A histidine stands out from the largely apolar face of a β-sheet in this target, a nuclear transport factor 2 family protein from Streptomyces. A helical minibinder of 92 residues was modelled against that face. All structures and binding outcomes described here came from computation, and none was measured.

Target sequence: MSRNQDVLALAERYLTLWNDPDDAARRTLAEELFTDGGTYTDPNIEARGAEAIAAYIAAERLKFGDLVFTIGQLISSHHGVALFTWELGPAGAGTPVATGFDTVFIEKDRLAGVYGFFA

Starting binder: SILFFSFQNSEEDFKTLLKSMFEFAKRIGEGEKEIEDIARKAASGELDEEELEELIEKADSPPVLIFLLFFLYLVRNGVDLKRIVDFVLANQ

Structure prediction before any mutation:
């Protein structure tokens, strides 16, 4: 796989944390995806470590009901930093209700940081 | 505000994303001055791909790194940085 495909695959696995209703599976995946001390930051919060990140996502995802996050486009990547888009919408072929942008900081194929921002 | 669009790599998409990056830096209280300084250098034609790569290597502020990564993308795709930046700064 190309470097860009590896980055997108990692970002897609990260989005699974938001889509999966299974709290135990989310905690396990977060431990696999994030480095020790890895962080998630958006305008409202900074969560440090897989446990805190999984707990934040578990609470916040309830606001979206049955809406699903899907990977959009890789906008830019340089060494271990990548900016990509995601869409939020009904499962299947429905029209997205929102688009967002996340940046991932990657160390040895794990997430050292995720920065989410939206207008 | 909620952003509703499909990213098409258009000039309008780049303006929207750039504006969002300024708002992000402002909301988290970090990097806004540095981002503005970089944007002004880009608008004056003072930044090329090599200079952006060097800035990315030295930057330690996440909002600044995110912003630089976006500008690197624009340069690599031959986008007119001056027009994008002038528009965004004029409409803040």

In the starting model, the binder's first helix lay over target P43, F101, Y115 and F117, its fourth crossed the sheet from F105 to I75, and its third reached the histidine, H78. Each mutant was compared with the reference, the best design up to that point. Mutated positions always belong to the binder, and their contact partners to the target.

S6→L altered a residue of the N-terminal loop that had no stable contact. Computed against the reference, it was flat for binding and was not kept. The leucine only grazed target P96 through T99, probably burying too little surface to matter.

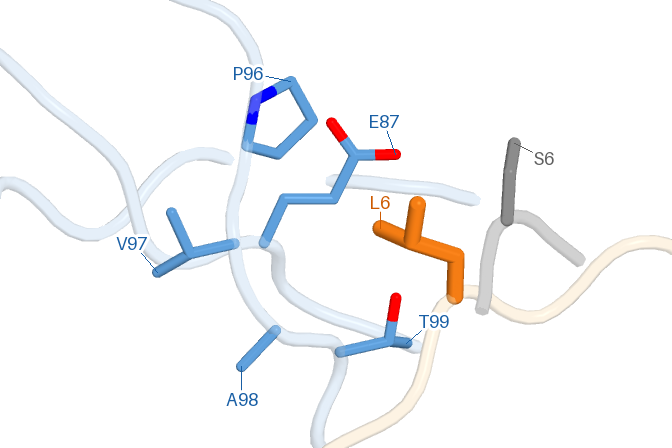
S6→L beside target P96, V97, A98 and T99, with the old side chain gray, the new one orange and target residues blue. The close-ups each come from a single predicted structure, whose polar contacts are dashed; the text counts only contacts that most of the models share.

E53→N/Y73→Q replaced a third-helix glutamate resting on H78 and a fourth-helix tyrosine resting on I75. The pair was predicted to be detrimental to binding and was dropped. The mutant could not be placed reliably on the target, so neither its contacts nor the share of each mutation could be established.

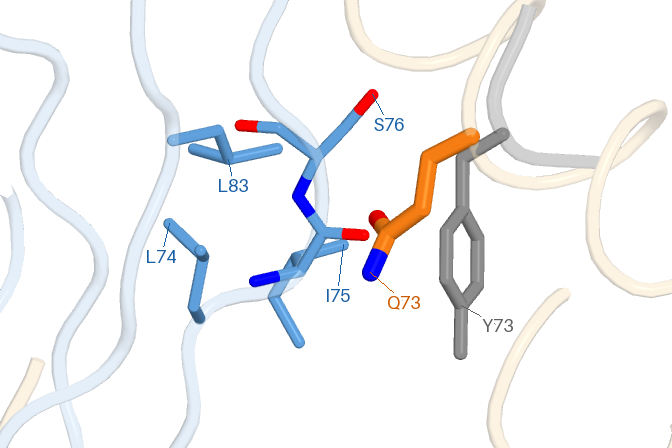
Y73→Q near target I75, S76 and L83, with the mutant overlaid on the earlier pose.

F4→K exchanged a loop phenylalanine that lay against V97 and A98. It left the modelled hold on the target as it was, and the reference stood. The lysine found no lasting partner, and the binder shifted, losing backbone hydrogen bonds from F5 to target T99 and from L69 to target S76. These contacts seemed dispensable.

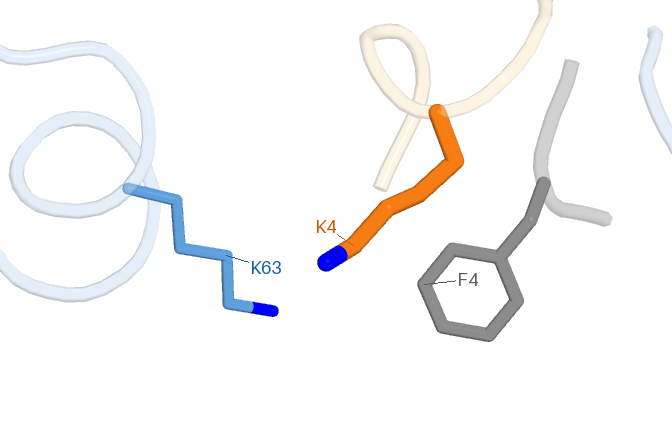
F4→K near target K63, with the old binder overlaid on the new pose.

L72→E put an acid in place of a fourth-helix leucine that leaned on H78. The binder bearing it far outperformed the reference in predicted binding and became the new reference. E72 hydrogen-bonded to S76 and H78, while the pose shifted and the N-terminal loop gave up some contacts. A carboxylate can accept bonds from both hydroxyl and imidazole groups, which probably suited this polar spot better than a hydrocarbon did.

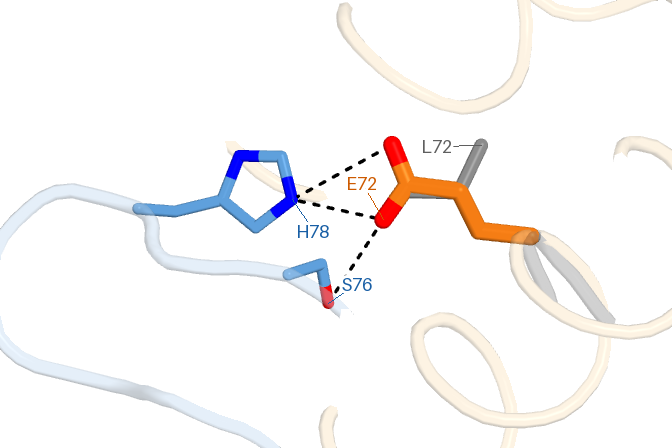
L72→E with target S76 and H78, the old binder overlaid on the new pose.

E72→Q turned that hydrogen-bonding carboxylate into an amide. Its computed standing was far below the reference, and glutamate stayed. Q72 merely brushed S76, the bond to H78 was gone, and the binder moved again. Since glutamine is nearly the same shape, the comparison suggested that the charged acceptor mattered more than size or polarity alone.

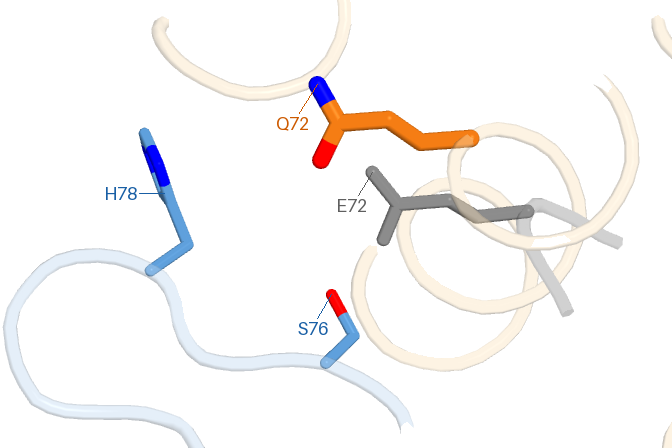
E72→Q beside target S76 and H78.

R27→W replaced a first-helix arginine that, in the reference, bonded to the backbone of D42 and formed a salt bridge with E46. When it was introduced, the predicted complex was weaker, and it was discarded. In a shifted pose, the tryptophan lay on T41, D42 and P43 and bonded to the P43 backbone. That packing apparently did not repay the lost charge pair.

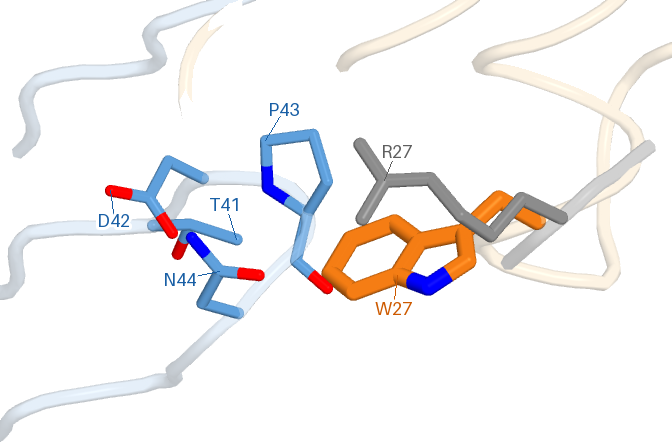
R27→W with target T41, D42, P43 and N44, the old binder overlaid on the new pose.

F5→V/I56→T changed a loop residue that touched A119 and paired backbones with T99, along with a third-helix residue lying on H78. The computed effect on binding was negative, and neither was retained. V5 only skimmed V97 through T99, although binder F7 picked up a backbone bond to T99, and T56 still met H78. Both mutations removed apolar surface, and either could have been responsible.

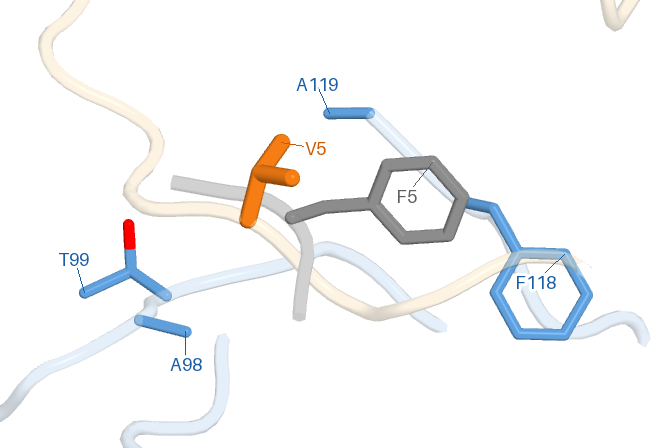
F5→V near target A98, T99, F118 and A119.

D13→Q/L65→I altered a first-helix aspartate without a steady partner and a fourth-helix leucine on F105. The pair was predicted to benefit binding, and both were carried forward. Q13 reached A119, I65 touched V81 as well as F105, and binder F70 came against target F101. Broader packing was a plausible cause, but neither mutation could be credited alone.

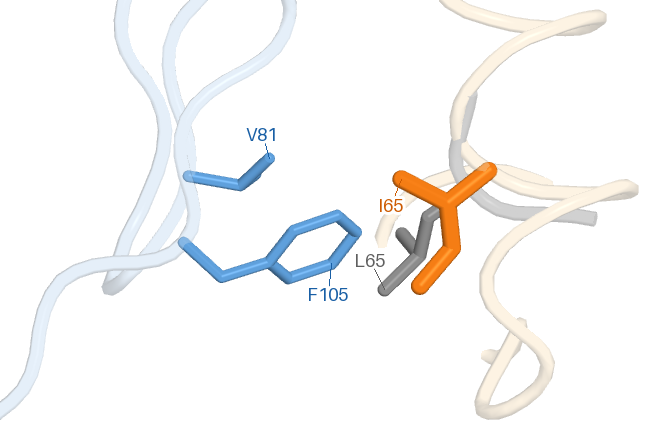
L65→I with target V81 and F105.

S20→Q lengthened a first-helix residue that sat against F117. It left the modelled hold tighter, and this mutant became the reference. Q20 kept F117, extended to P43 and hydrogen-bonded to the backbone of F118. The longer chain probably supplied packing while delivering its amide to a main-chain group that serine had not engaged.

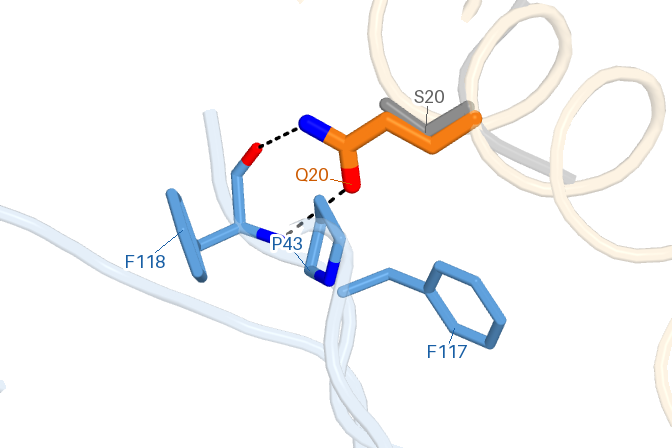
S20→Q with target P43, F117 and F118.

I65→F enlarged the side chain lying on V81 and F105. The binder bearing it underperformed the reference in the prediction, so isoleucine remained. The ring touched the same residues, and binder L69 regained a contact with target A82. The contacts did not explain the decline, though the space may have suited an aliphatic group better than a rigid ring.

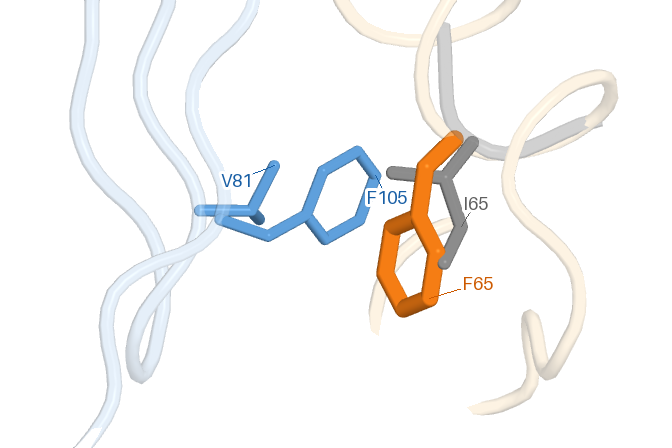
I65→F with target V81 and F105.

I2→F changed a residue near the N-terminus that only glanced off V97. In computed standing it matched the reference, which was retained. The phenylalanine made no persistent contact, so its extra surface presumably went unused.

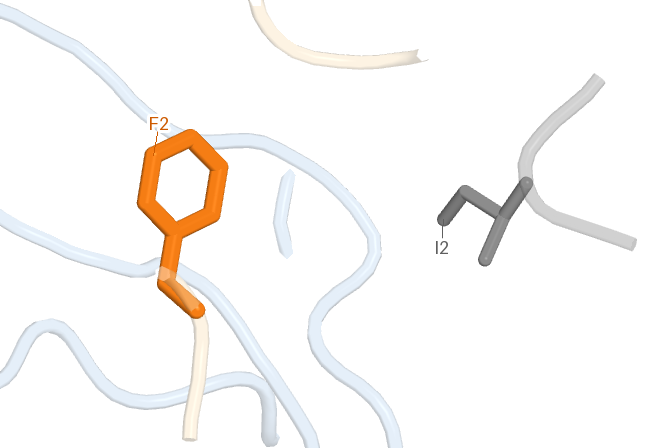
I2→F, with the old binder overlaid on the new pose and no target residue close enough to be drawn.

L17→V shortened a first-helix residue in contact with F101, F117, F118 and A119. With it, the predicted complex was tighter, and it was adopted. Valine kept only F101 and A119, but binder Q20 now packed against F118 and binder I66 against F105. The smaller side chain may have let its neighbours settle more closely onto the sheet.

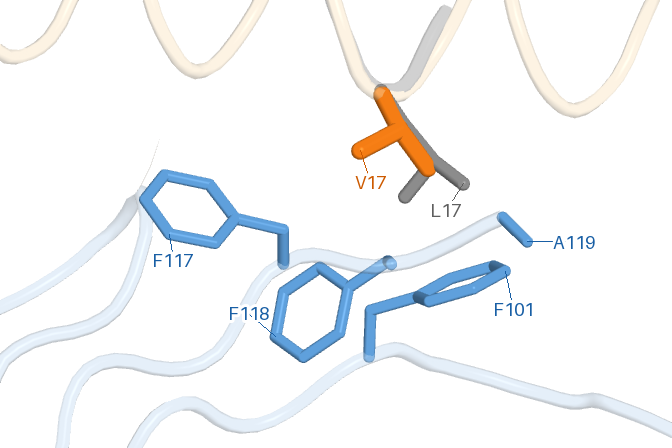
L17→V with target F101, F117, F118 and A119.

F87→W lay in the fifth helix, where the phenylalanine had no regular partner. The calculation was flat for binding, and the mutation was set aside. Tryptophan likewise stayed clear of the target.

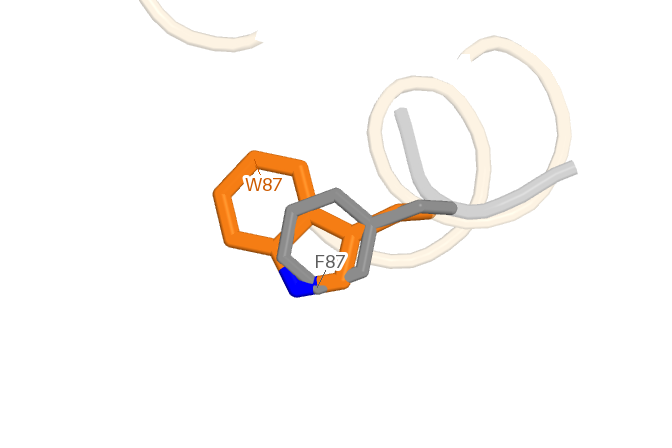
F87→W, with no target residue close enough to be drawn.

I56→Q/P62→Y replaced the isoleucine on H78 and a fourth-helix proline on F105. The predictions made the pair severely detrimental to binding, and it was rejected. No dependable pose emerged. Tyrosine may have crowded the proline's place, or glutamine may have weakened the packing on H78; the mutant could not distinguish these.

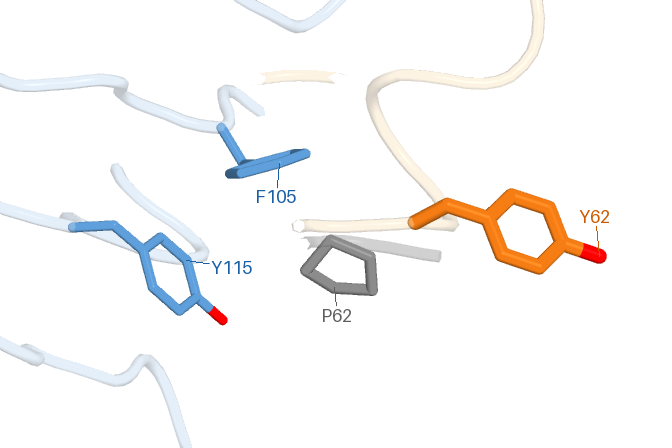
P62→Y near target F105 and Y115, with the mutant overlaid on the earlier pose.

I65→L/L69→Y restored leucine at the position touching V81 and F105, and replaced the fourth-helix leucine lying on H78, V81 and L83. Together they left the computed hold looser and were not kept. L65 lost V81, Y69 bonded to the H78 backbone but lost L83, and binder I56 parted from H78. The new bond seemingly failed to offset poorer packing, although the mutations' effects were not separated.

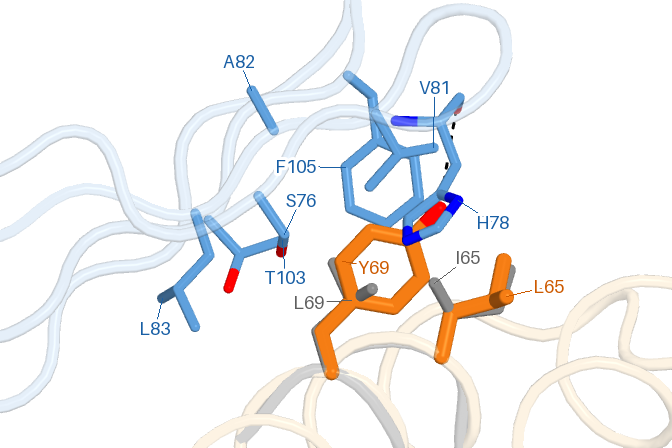
I65→L/L69→Y with target S76, H78, V81, L83 and F105.

F70→T removed a fourth-helix ring that rested on F101. The binder bearing it fell far short of the reference in predicted binding, and phenylalanine stayed. Threonine scarcely reached L83, and binder Y73 also lost F101. Although binder F14 came into contact with F101, the result suggested that a large apolar side chain was needed at position 70.

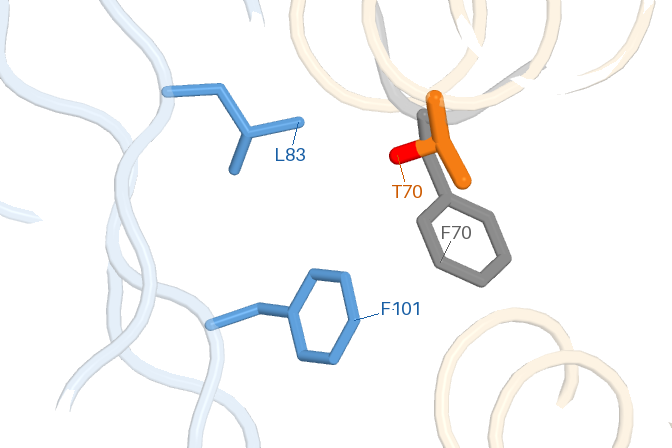
F70→T with target L83 and F101.

I66→V trimmed a fourth-helix residue set among T103, F105, Y115 and F117. Its predicted standing was level with the reference, so isoleucine was kept. Valine lost F105, while binder V17 gained F117 and binder P62 traded F105 for Y115. Such small adjustments perhaps absorbed the missing methyl group.

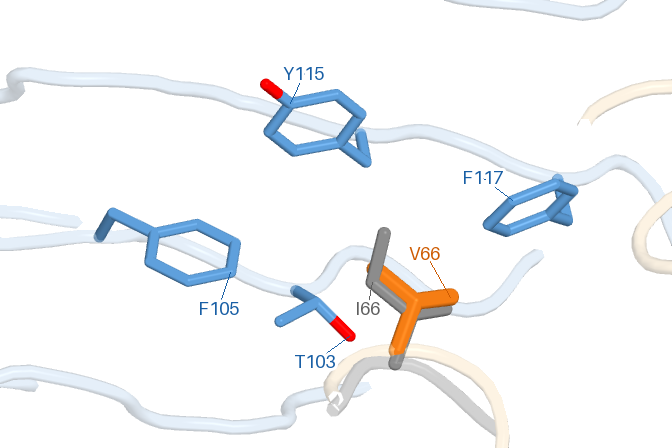
I66→V with target T103, F105, Y115 and F117.

D37→E lengthened a second-helix acid that had no steady contact. The modelled complex was no different, and the reference was unchanged. Glutamate also remained outside the interface.

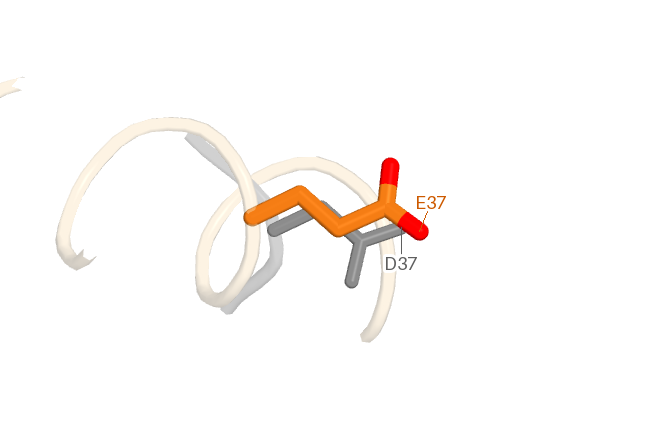
D37→E, with no target residue close enough to be drawn.

The best design overall carried D13→Q/L17→V/S20→Q/L65→I/L72→E. Its interface was modelled with confidence, and it was predicted to bind far better than the starting binder.

Final binder: SILFFSFQNSEEQFKTVLKQMFEFAKRIGEGEKEIEDIARKAASGELDEEELEELIEKADSPPVIIFLLFFEYLVRNGVDLKRIVDFVLANQ

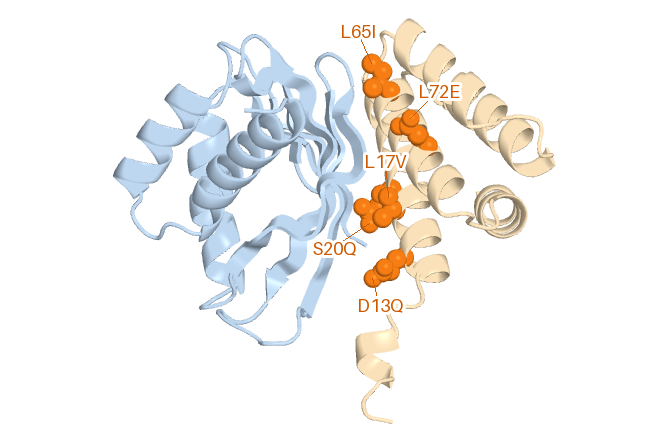
The final complex, with the target pale blue, the binder pale orange and side chains that differ from the start shown as orange spheres.

The predictions favored an apolar centre bordered by well-placed polar groups, carried mainly by the binder's first and fourth helices. At the border, they favored glutamate at binder position 72 for target H78, arginine at 27 for E46 and the nearby backbone, and glutamine at 20 for the F118 backbone. In the centre, target F101 was best served by phenylalanine at 70 and a compact valine at 17. Isoleucine at 65 suited V81 and F105, and either isoleucine or valine at 66 suited the patch around Y115 and F117. Binder M21 and F24 also covered F117, but were never varied.

The predictions disfavored neutralizing E72, shrinking F70 to threonine, and putting aromatic rings at 27 or 65. Binder F5, E53, I56, P62, L69 and Y73 also appeared best left alone, although they were changed only in pairs. Single mutations in the N-terminal loop or away from the interface offered no predicted gain.